# Design review: a minibinder for a Paenibacillus YopX domain protein

The target is a YopX protein domain-containing protein from Paenibacillus.

Target sequence: MREIKFAAWLTDHGKMSRAVTIRELIEMGPNSFNGNVKWLQYTGFHDDTHDQVEVFEGDVVQFEYEGEGHTCEVKYEGSGFMFVADSLPDGYLWASELIEFDGSYCWAEGVMVVGNVNADRGLAPKEGADKHEPV

Starting binder sequence: SAFEEAKRRIFERAAERFPDMSPSIKAQVRRFIRSLLLGYAQEFGDNYEKHEDFLAQIVFSQASYLMNQ

Predicted structure:
Amino acid sequence: MREIKFAAWLTDHGKMSRAVTIRELIEMGPNSFNGNVKWLQYTGFHDDTHDQVEVFEGDVVQFEYEGEGHTCEVKYEGSGFMFVADSLPDGYLWASELIEFDGSYCWAEGVMVVGNVNADRGLAPKEGADKHEPV
Amino acid sequence: SAFEEAKRRIFERAAERFPDMSPSIKAQVRRFIRSLLLGYAQEFGDNYEKHEDFLAQIVFSQASYLMNQ
């Protein structure tokens, strides 16, 4: 069934935790966290690769949409998860537009996780880290 | 409902602990509480009071992060 869990960006250590369920959080206890943690939600769906990567808030993903390739950040905005990038017609796409099911298994069609904006600051789509080829 | 009651109680505790939260931060905290309690319900049903103090600590951690941005 759809699992609810969170990853933690440990801002003081520049490190991403493994994903934890609510049960795991309770077992770890409150002193396993302090005020310098950024909680990142599991979206409930996987990417569309052989590795079936679980997609989290803050992940950087790549996919083709309406004939063009896009690199997007996964954001949570009130009513759901979005793929956000200036290259998209409206600057975003609701993840639900790409979601597919096979029984209880859920994935985003054509989507590949390539990193996370917290751990991989150079992957943020808006920045378009443009390394010109050497002259 | 038990879910809405738990959400209200935890938010009230966060607002008391962090009285200077902006409306934007409050909205983010409310959304985080909702996600946290949905995950809790998957594991423990509507028995929110059993771990309310722990859940509140997680919410305080998130609120603290948001306030220090």

All structures and binding outcomes described here are computed predictions, and none has been measured in the laboratory.

## Aromatic side chains on helices 2 and 3

The first variant makes the substitution Y40F in binder helix 2, where the tyrosine rests against target I22 and I26. The modelled interaction gets weaker, so the starting design remains the baseline. The variant cannot be placed reliably on the target. Since only a hydroxyl is removed, that group presumably matters, although the tyrosine's contacts do not show why.

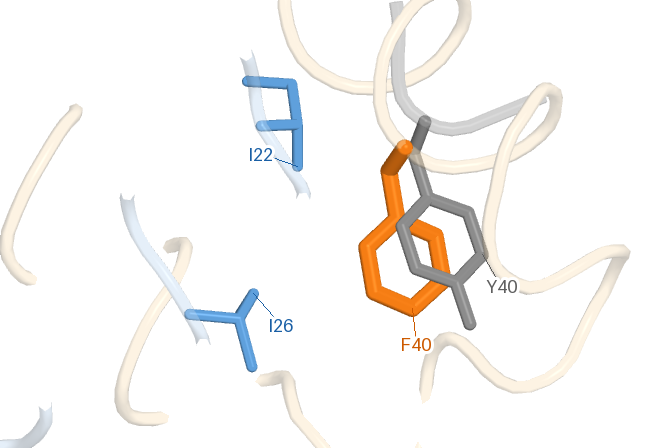
Binder substitution Y40F, with the old side chain in gray, the new one in orange, and target I22 and I26 in blue. In every panel, a dashed line is a polar contact in that particular model; some don't hold up in repeat predictions, and the text doesn't count them.

On helix 3, Y65H replaces a binder tyrosine that lies against target K38. Predicted binding is about the same, and the tyrosine stays. Histidine also meets K38, which suggests that a smaller flat ring can cover the lysine's hydrocarbon stem comparably well.

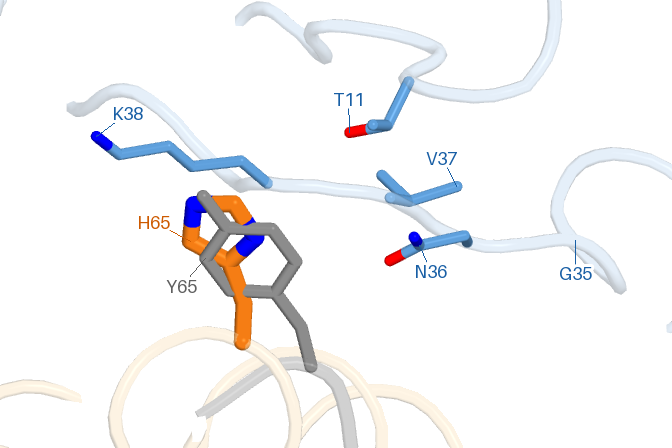
Binder Y65H beside target T11, G35, N36, V37 and K38.

F54Y adds a hydroxyl to a helix 3 ring surrounded by target L25, I26, G29 and F33. This leaves the modelled interaction essentially level, and the substitution is not kept. The tyrosine holds on to target I26 and reaches P30 while giving up the other partners, perhaps trading one adequate resting place for another.

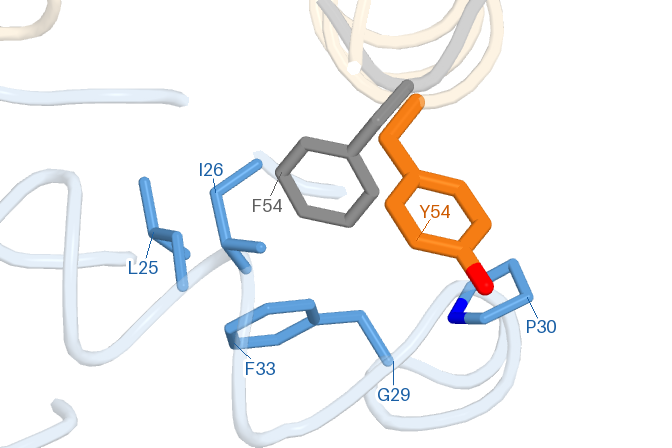
Binder F54Y among target L25, I26, G29, P30 and F33.

## The binding face of helix 2

Binder S35 touches target F6 and hydrogen bonds to target Q41, and S35D puts a negative charge there. The modelled interaction hardly changes, so serine remains. Aspartate exchanges both contacts for a salt bridge with target R2, while binder L38 meets target M1. The gains and losses appear to cancel.

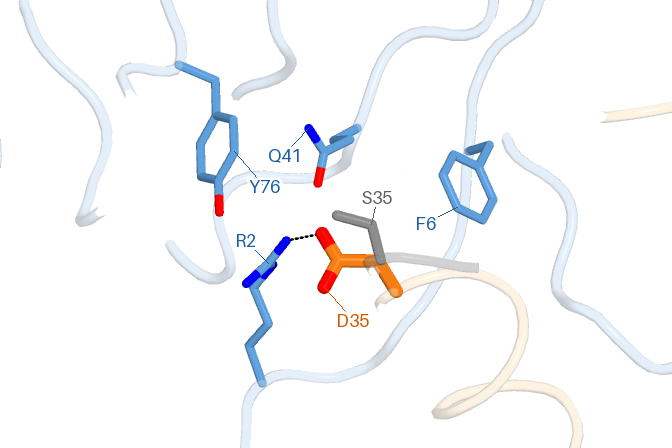
Binder S35D with target R2, F6, Q41 and Y76.

Q42W replaces a binder glutamine that hydrogen bonds to the backbone of target R2 and leans on target I4. The result is a weaker modelled interaction, and the variant is dropped. No dependable bound arrangement emerges. A plausible reading is that the rigid indole is too bulky here and cannot reproduce the flexible amide's hydrogen bond.

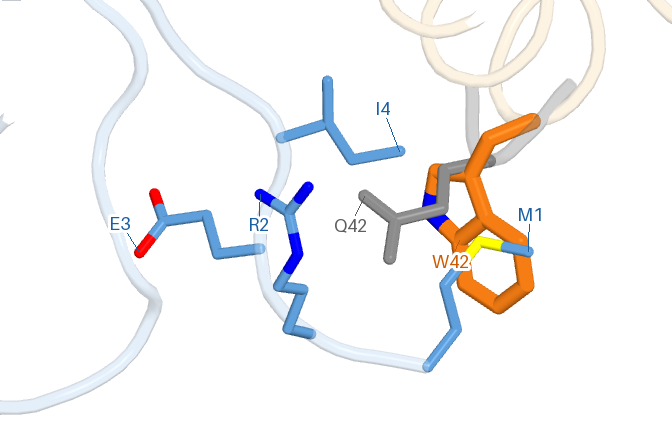
Binder Q42W next to target M1, R2, E3 and I4.

The next variant, F32Y, alters the binder ring that sits against target F6 and W39. Predicted binding weakens, and the baseline keeps phenylalanine. The variant's position on the target is too uncertain to assign contacts. The hydroxyl may crowd this aromatic patch, or be buried there without a hydrogen-bonding partner.

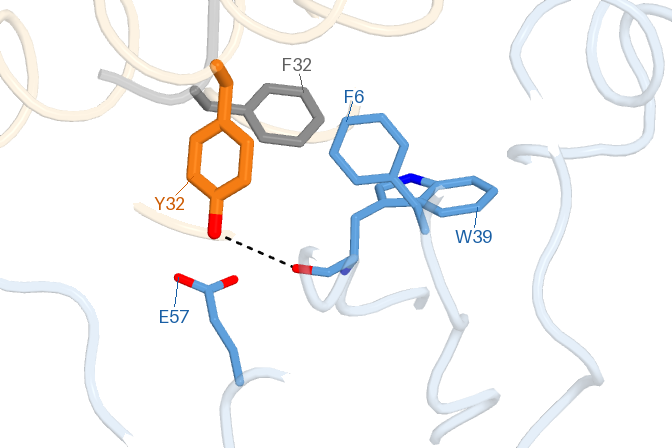
Binder F32Y with target F6, W39 and E57.

Farther along helix 2, F44M puts a flexible side chain in place of a ring that contacts target R23 and I26. The modelled interaction gets stronger, and this variant becomes the baseline. Methionine keeps both partners, while neighbouring binder E43 now touches target T21 and hydrogen bonds to it and to the backbone of target I22. The slimmer side chain probably lets the glutamate settle at the start of the target helix.

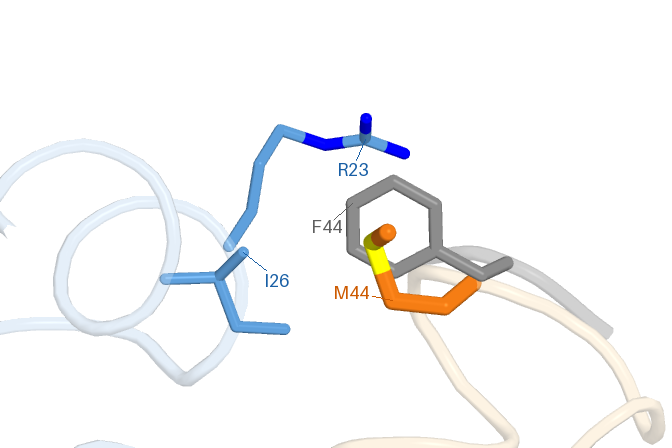
Binder F44M against target R23 and I26.

Binder L38 only grazes target I4, and L38F enlarges it to an aromatic ring. Against the new baseline the modelled interaction is weaker, so leucine stays. Phenylalanine makes fuller contact with target I4, which leaves the loss unexplained and shows that added contact need not improve a prediction.

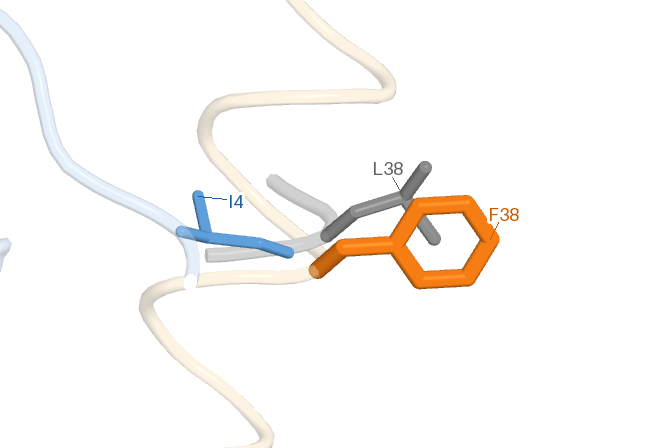
Binder L38F beside target I4.

## The target strand around W39 and the interface margins

In binder helix 3, Q62 lies against target W39 and hydrogen bonds to its backbone. Q62I makes this side chain nonpolar. The modelled interaction holds steady, and the substitution is not adopted. Isoleucine still touches W39 but cannot form the hydrogen bond. Meanwhile binder S61 gains contact with target V37, a hydrogen bond between their backbones, and another to target W39, which may offset the loss.

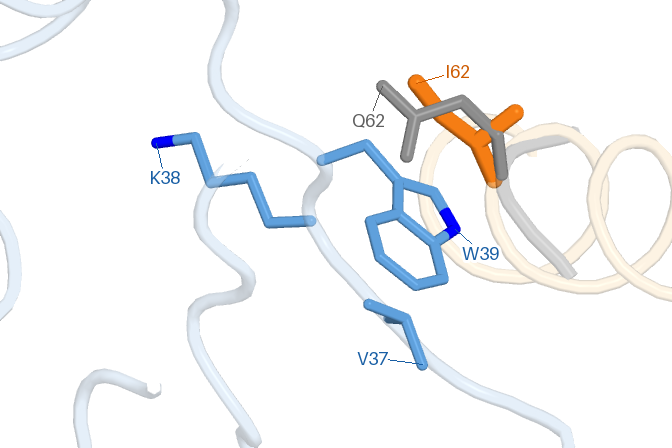
Binder Q62I with target V37, K38 and W39.

S24E introduces a charge at a binder helix 2 position with no persistent target contact. There is no real change in predicted binding, and serine is retained. Glutamate likewise finds no lasting partner, the likely reason for its neutrality. Hydrogen bonds appear elsewhere, from binder S61 to target W39 and from binder S64 to target N36, without evident benefit.

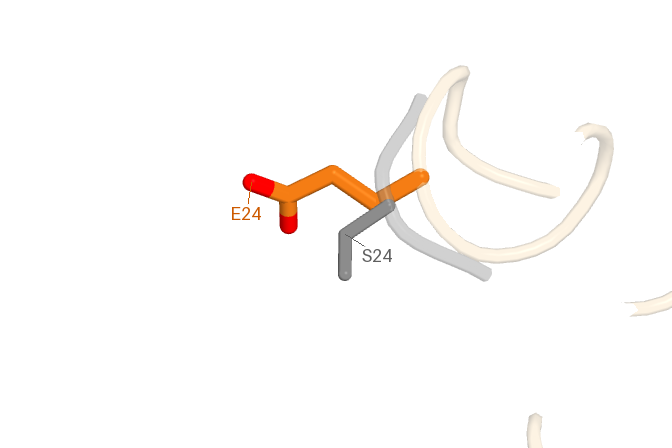
Binder S24E, with no target residue near enough to be drawn.

Q62H returns to the binder glutamine that touches target W39 and bonds to its backbone. The modelled interaction becomes much stronger, and H62 joins M44 in the baseline. Histidine preserves both interactions and adds contact with target K38. Binder S61 gains the same contacts seen with Q62I, so these alone are unlikely to explain the jump. More probably, the imidazole succeeds by combining a flat packing surface with the hydrogen bond that isoleucine lacks.

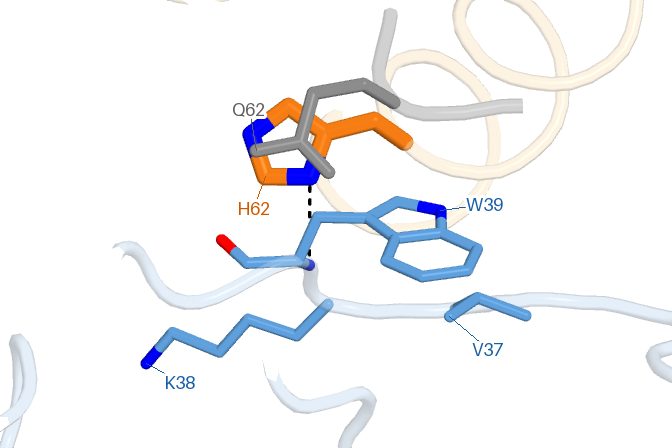
Binder Q62H with target V37, K38 and W39.

Back on helix 2, L38M changes the binder leucine that brushes target I4. The modelled interaction is neither stronger nor weaker to any clear degree, and the baseline stands. Methionine makes equally marginal contact. Together with L38F, this suggests a position that accepts aliphatic side chains more readily than a rigid ring.

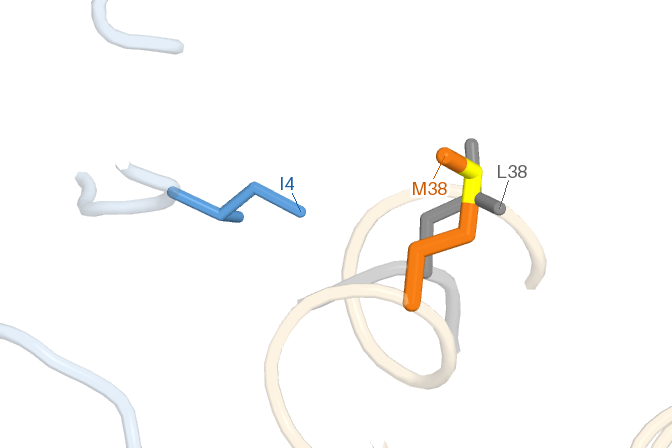
Binder L38M beside target I4.

## Around target I22, I26 and F6

H51Y places a larger ring on binder helix 3, where histidine contacts target I26. Predicted binding falls sharply, and the variant is set aside. Tyrosine reaches both target I22 and I26, but binder Y40 loses I26 and picks up target L25, while binder E43 meets I22. The hydrogen bonds from binder S35 to target Q41 and from binder Q42 to the target R2 backbone disappear. The tyrosine seems to compete with Y40 for space, disturbing the seating of helix 2.

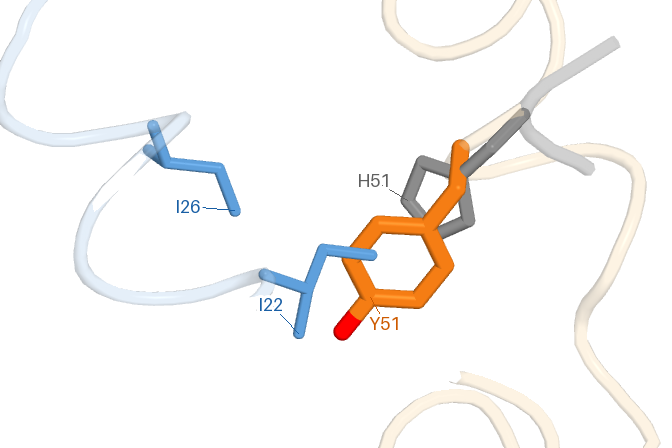
Binder H51Y with target I22 and I26.

Binder G39, in helix 2, is only lightly in touch with target I4 and I22, and G39H gives it a side chain. The modelled interaction gets far weaker, so glycine stays. Histidine presses against target I4 and F6, while binder F32 and S35 lose F6 and binder Y40 loses target I26. New contacts from binder E43 to target I22 and the R23 backbone do not compensate. Glycine's lack of bulk probably allows the helix to lie close to the target.

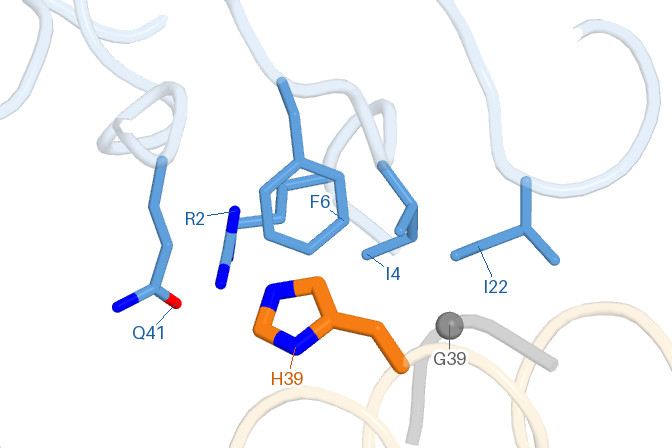
Binder G39H among target R2, I4, F6, I22 and Q41.

F32L swaps the binder ring contacting target F6 and W39 for a smaller aliphatic group. This strengthens the modelled interaction, and L32 is carried forward. Leucine retains both partners, while binder R31 gains contact with target Y76 and binder L36 with target F6. Given the loss with tyrosine, the site appears to prefer a compact nonpolar residue that lets its neighbours approach.

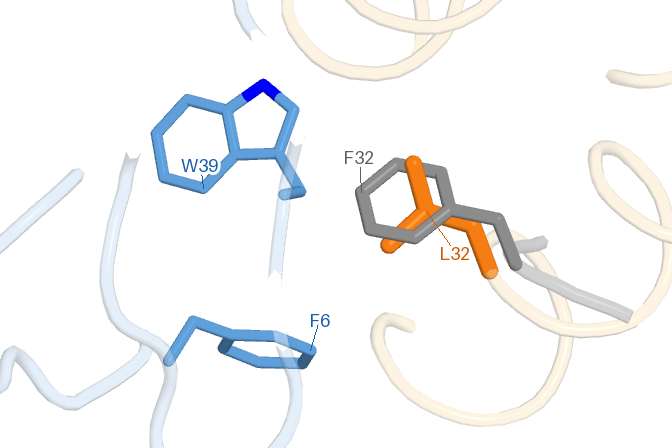
Binder F32L against target F6 and W39.

E43D shortens a binder glutamate that touches target T21 and hydrogen bonds to it and to the backbone of target I22 and R23. Predicted binding stays about level, and glutamate is kept. Aspartate loses T21 but preserves the hydrogen bonds with I22 and R23 and nestles against both, while binder L36 loses I22. Either acid can plausibly cap the exposed backbone amides where this target helix begins.

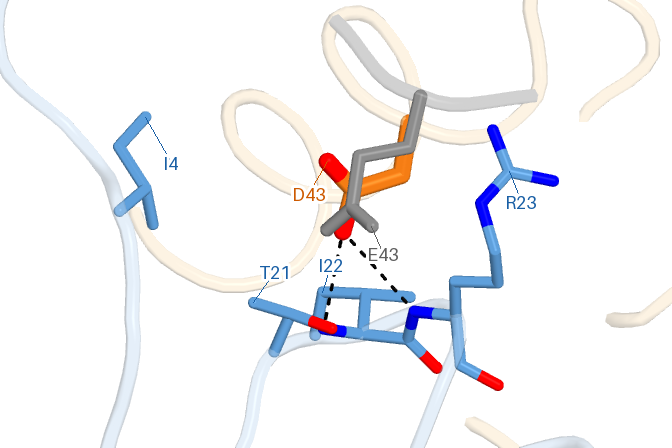
Binder E43D with target I4, T21, I22 and R23.

## Helix 3 and the target loop around N36

In the current baseline, binder Y65 spans target T11, N36, V37 and K38. Y65I replaces its ring with a branched side chain. A much weaker modelled interaction follows, and tyrosine remains. Isoleucine loses T11, and binder L32 loses target W39. Binder S61 gives up its packing and backbone pairing with target V37, bonding to that backbone through its side chain instead, while binder E43 gains target R23. Since histidine is tolerated on an earlier baseline, a flat ring may be what this position needs.

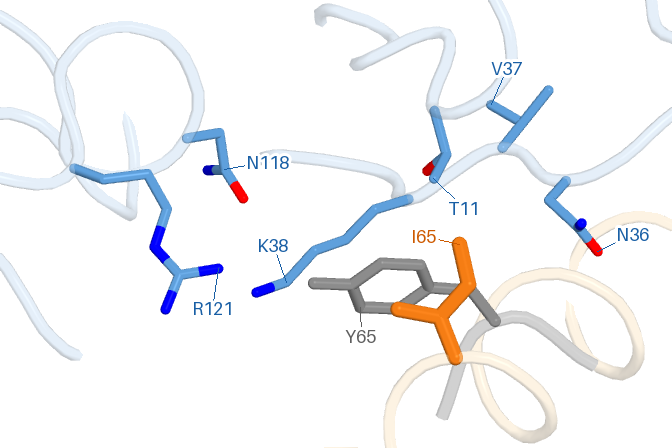
Binder Y65I with target T11, N36, V37, K38, N118 and R121.

S64T adds a methyl group to a binder serine that hydrogen bonds to target N36. The modelled interaction grows stronger, and the substitution is kept. Threonine bonds instead to the backbone of target G35 and fits against both G35 and N36. Binder S61 gains target F33 and G35, and binder E43 gains target R23, although binder Y65 and N68 lose their links to N36. A snugger fit along the loop likely outweighs those losses.

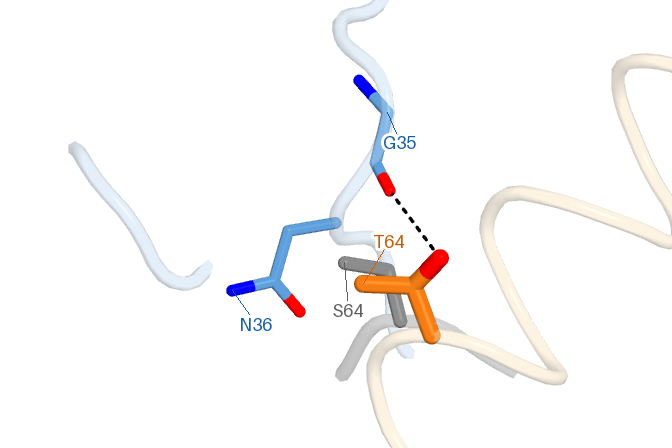
Binder S64T beside target G35 and N36.

## The interface as a whole

The best design combines F32L, F44M, Q62H and S64T. Its interface is predicted with confidence, and its modelled interaction is far stronger than that of the starting design.

Final binder sequence: SAFEEAKRRIFERAAERFPDMSPSIKAQVRRLIRSLLLGYAQEMGDNYEKHEDFLAQIVFSHATYLMNQ

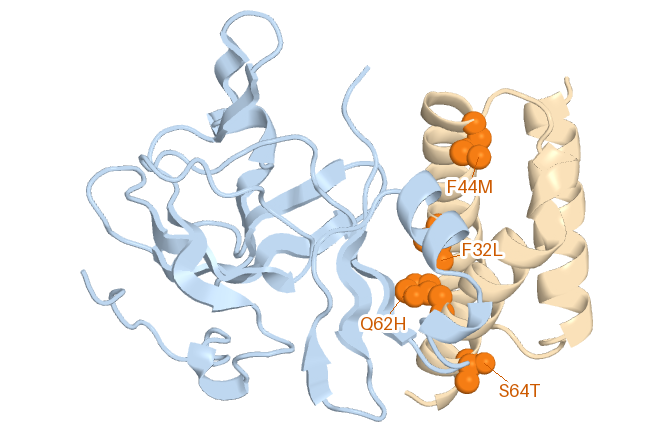
The whole final complex, with the target in pale blue, the binder in pale orange, and the side chains that differ from the start as orange spheres.

On binder helix 2, the predictions favor nonpolar side chains of moderate size at two positions: leucine at 32 against target F6 and W39, and methionine at 44 against target R23 and I26. Between them, they favor glycine at 39 and tyrosine at 40, the latter covering target I22 and I26. Either acidic residue at binder position 43 suits the start of that target helix, and binder Q42 supplies a hydrogen bond to the target R2 backbone.

On binder helix 3, the largest predicted gain comes from histidine at 62, which both lies against the target strand and hydrogen bonds to its backbone. The predictions also favor threonine at 64 for the target loop at G35 and N36, and an aromatic ring at 65 over target K38. Binder H51, F54 and I58 cover the nonpolar surface formed by target I26, F33 and W39, with tyrosine tolerated at 54, while binder S61 hydrogen bonds to target V37 and W39.

The predictions argue against the bulkier rings tried at binder positions 38, 39, 42 and 51, even where they add local contact. They also disfavor adding a hydroxyl at 32, removing the one at 40, and replacing the ring at 65 with isoleucine. Overall, they favor side chains that leave room for their neighbours to reach the target while keeping hydrogen bonds to its exposed backbone.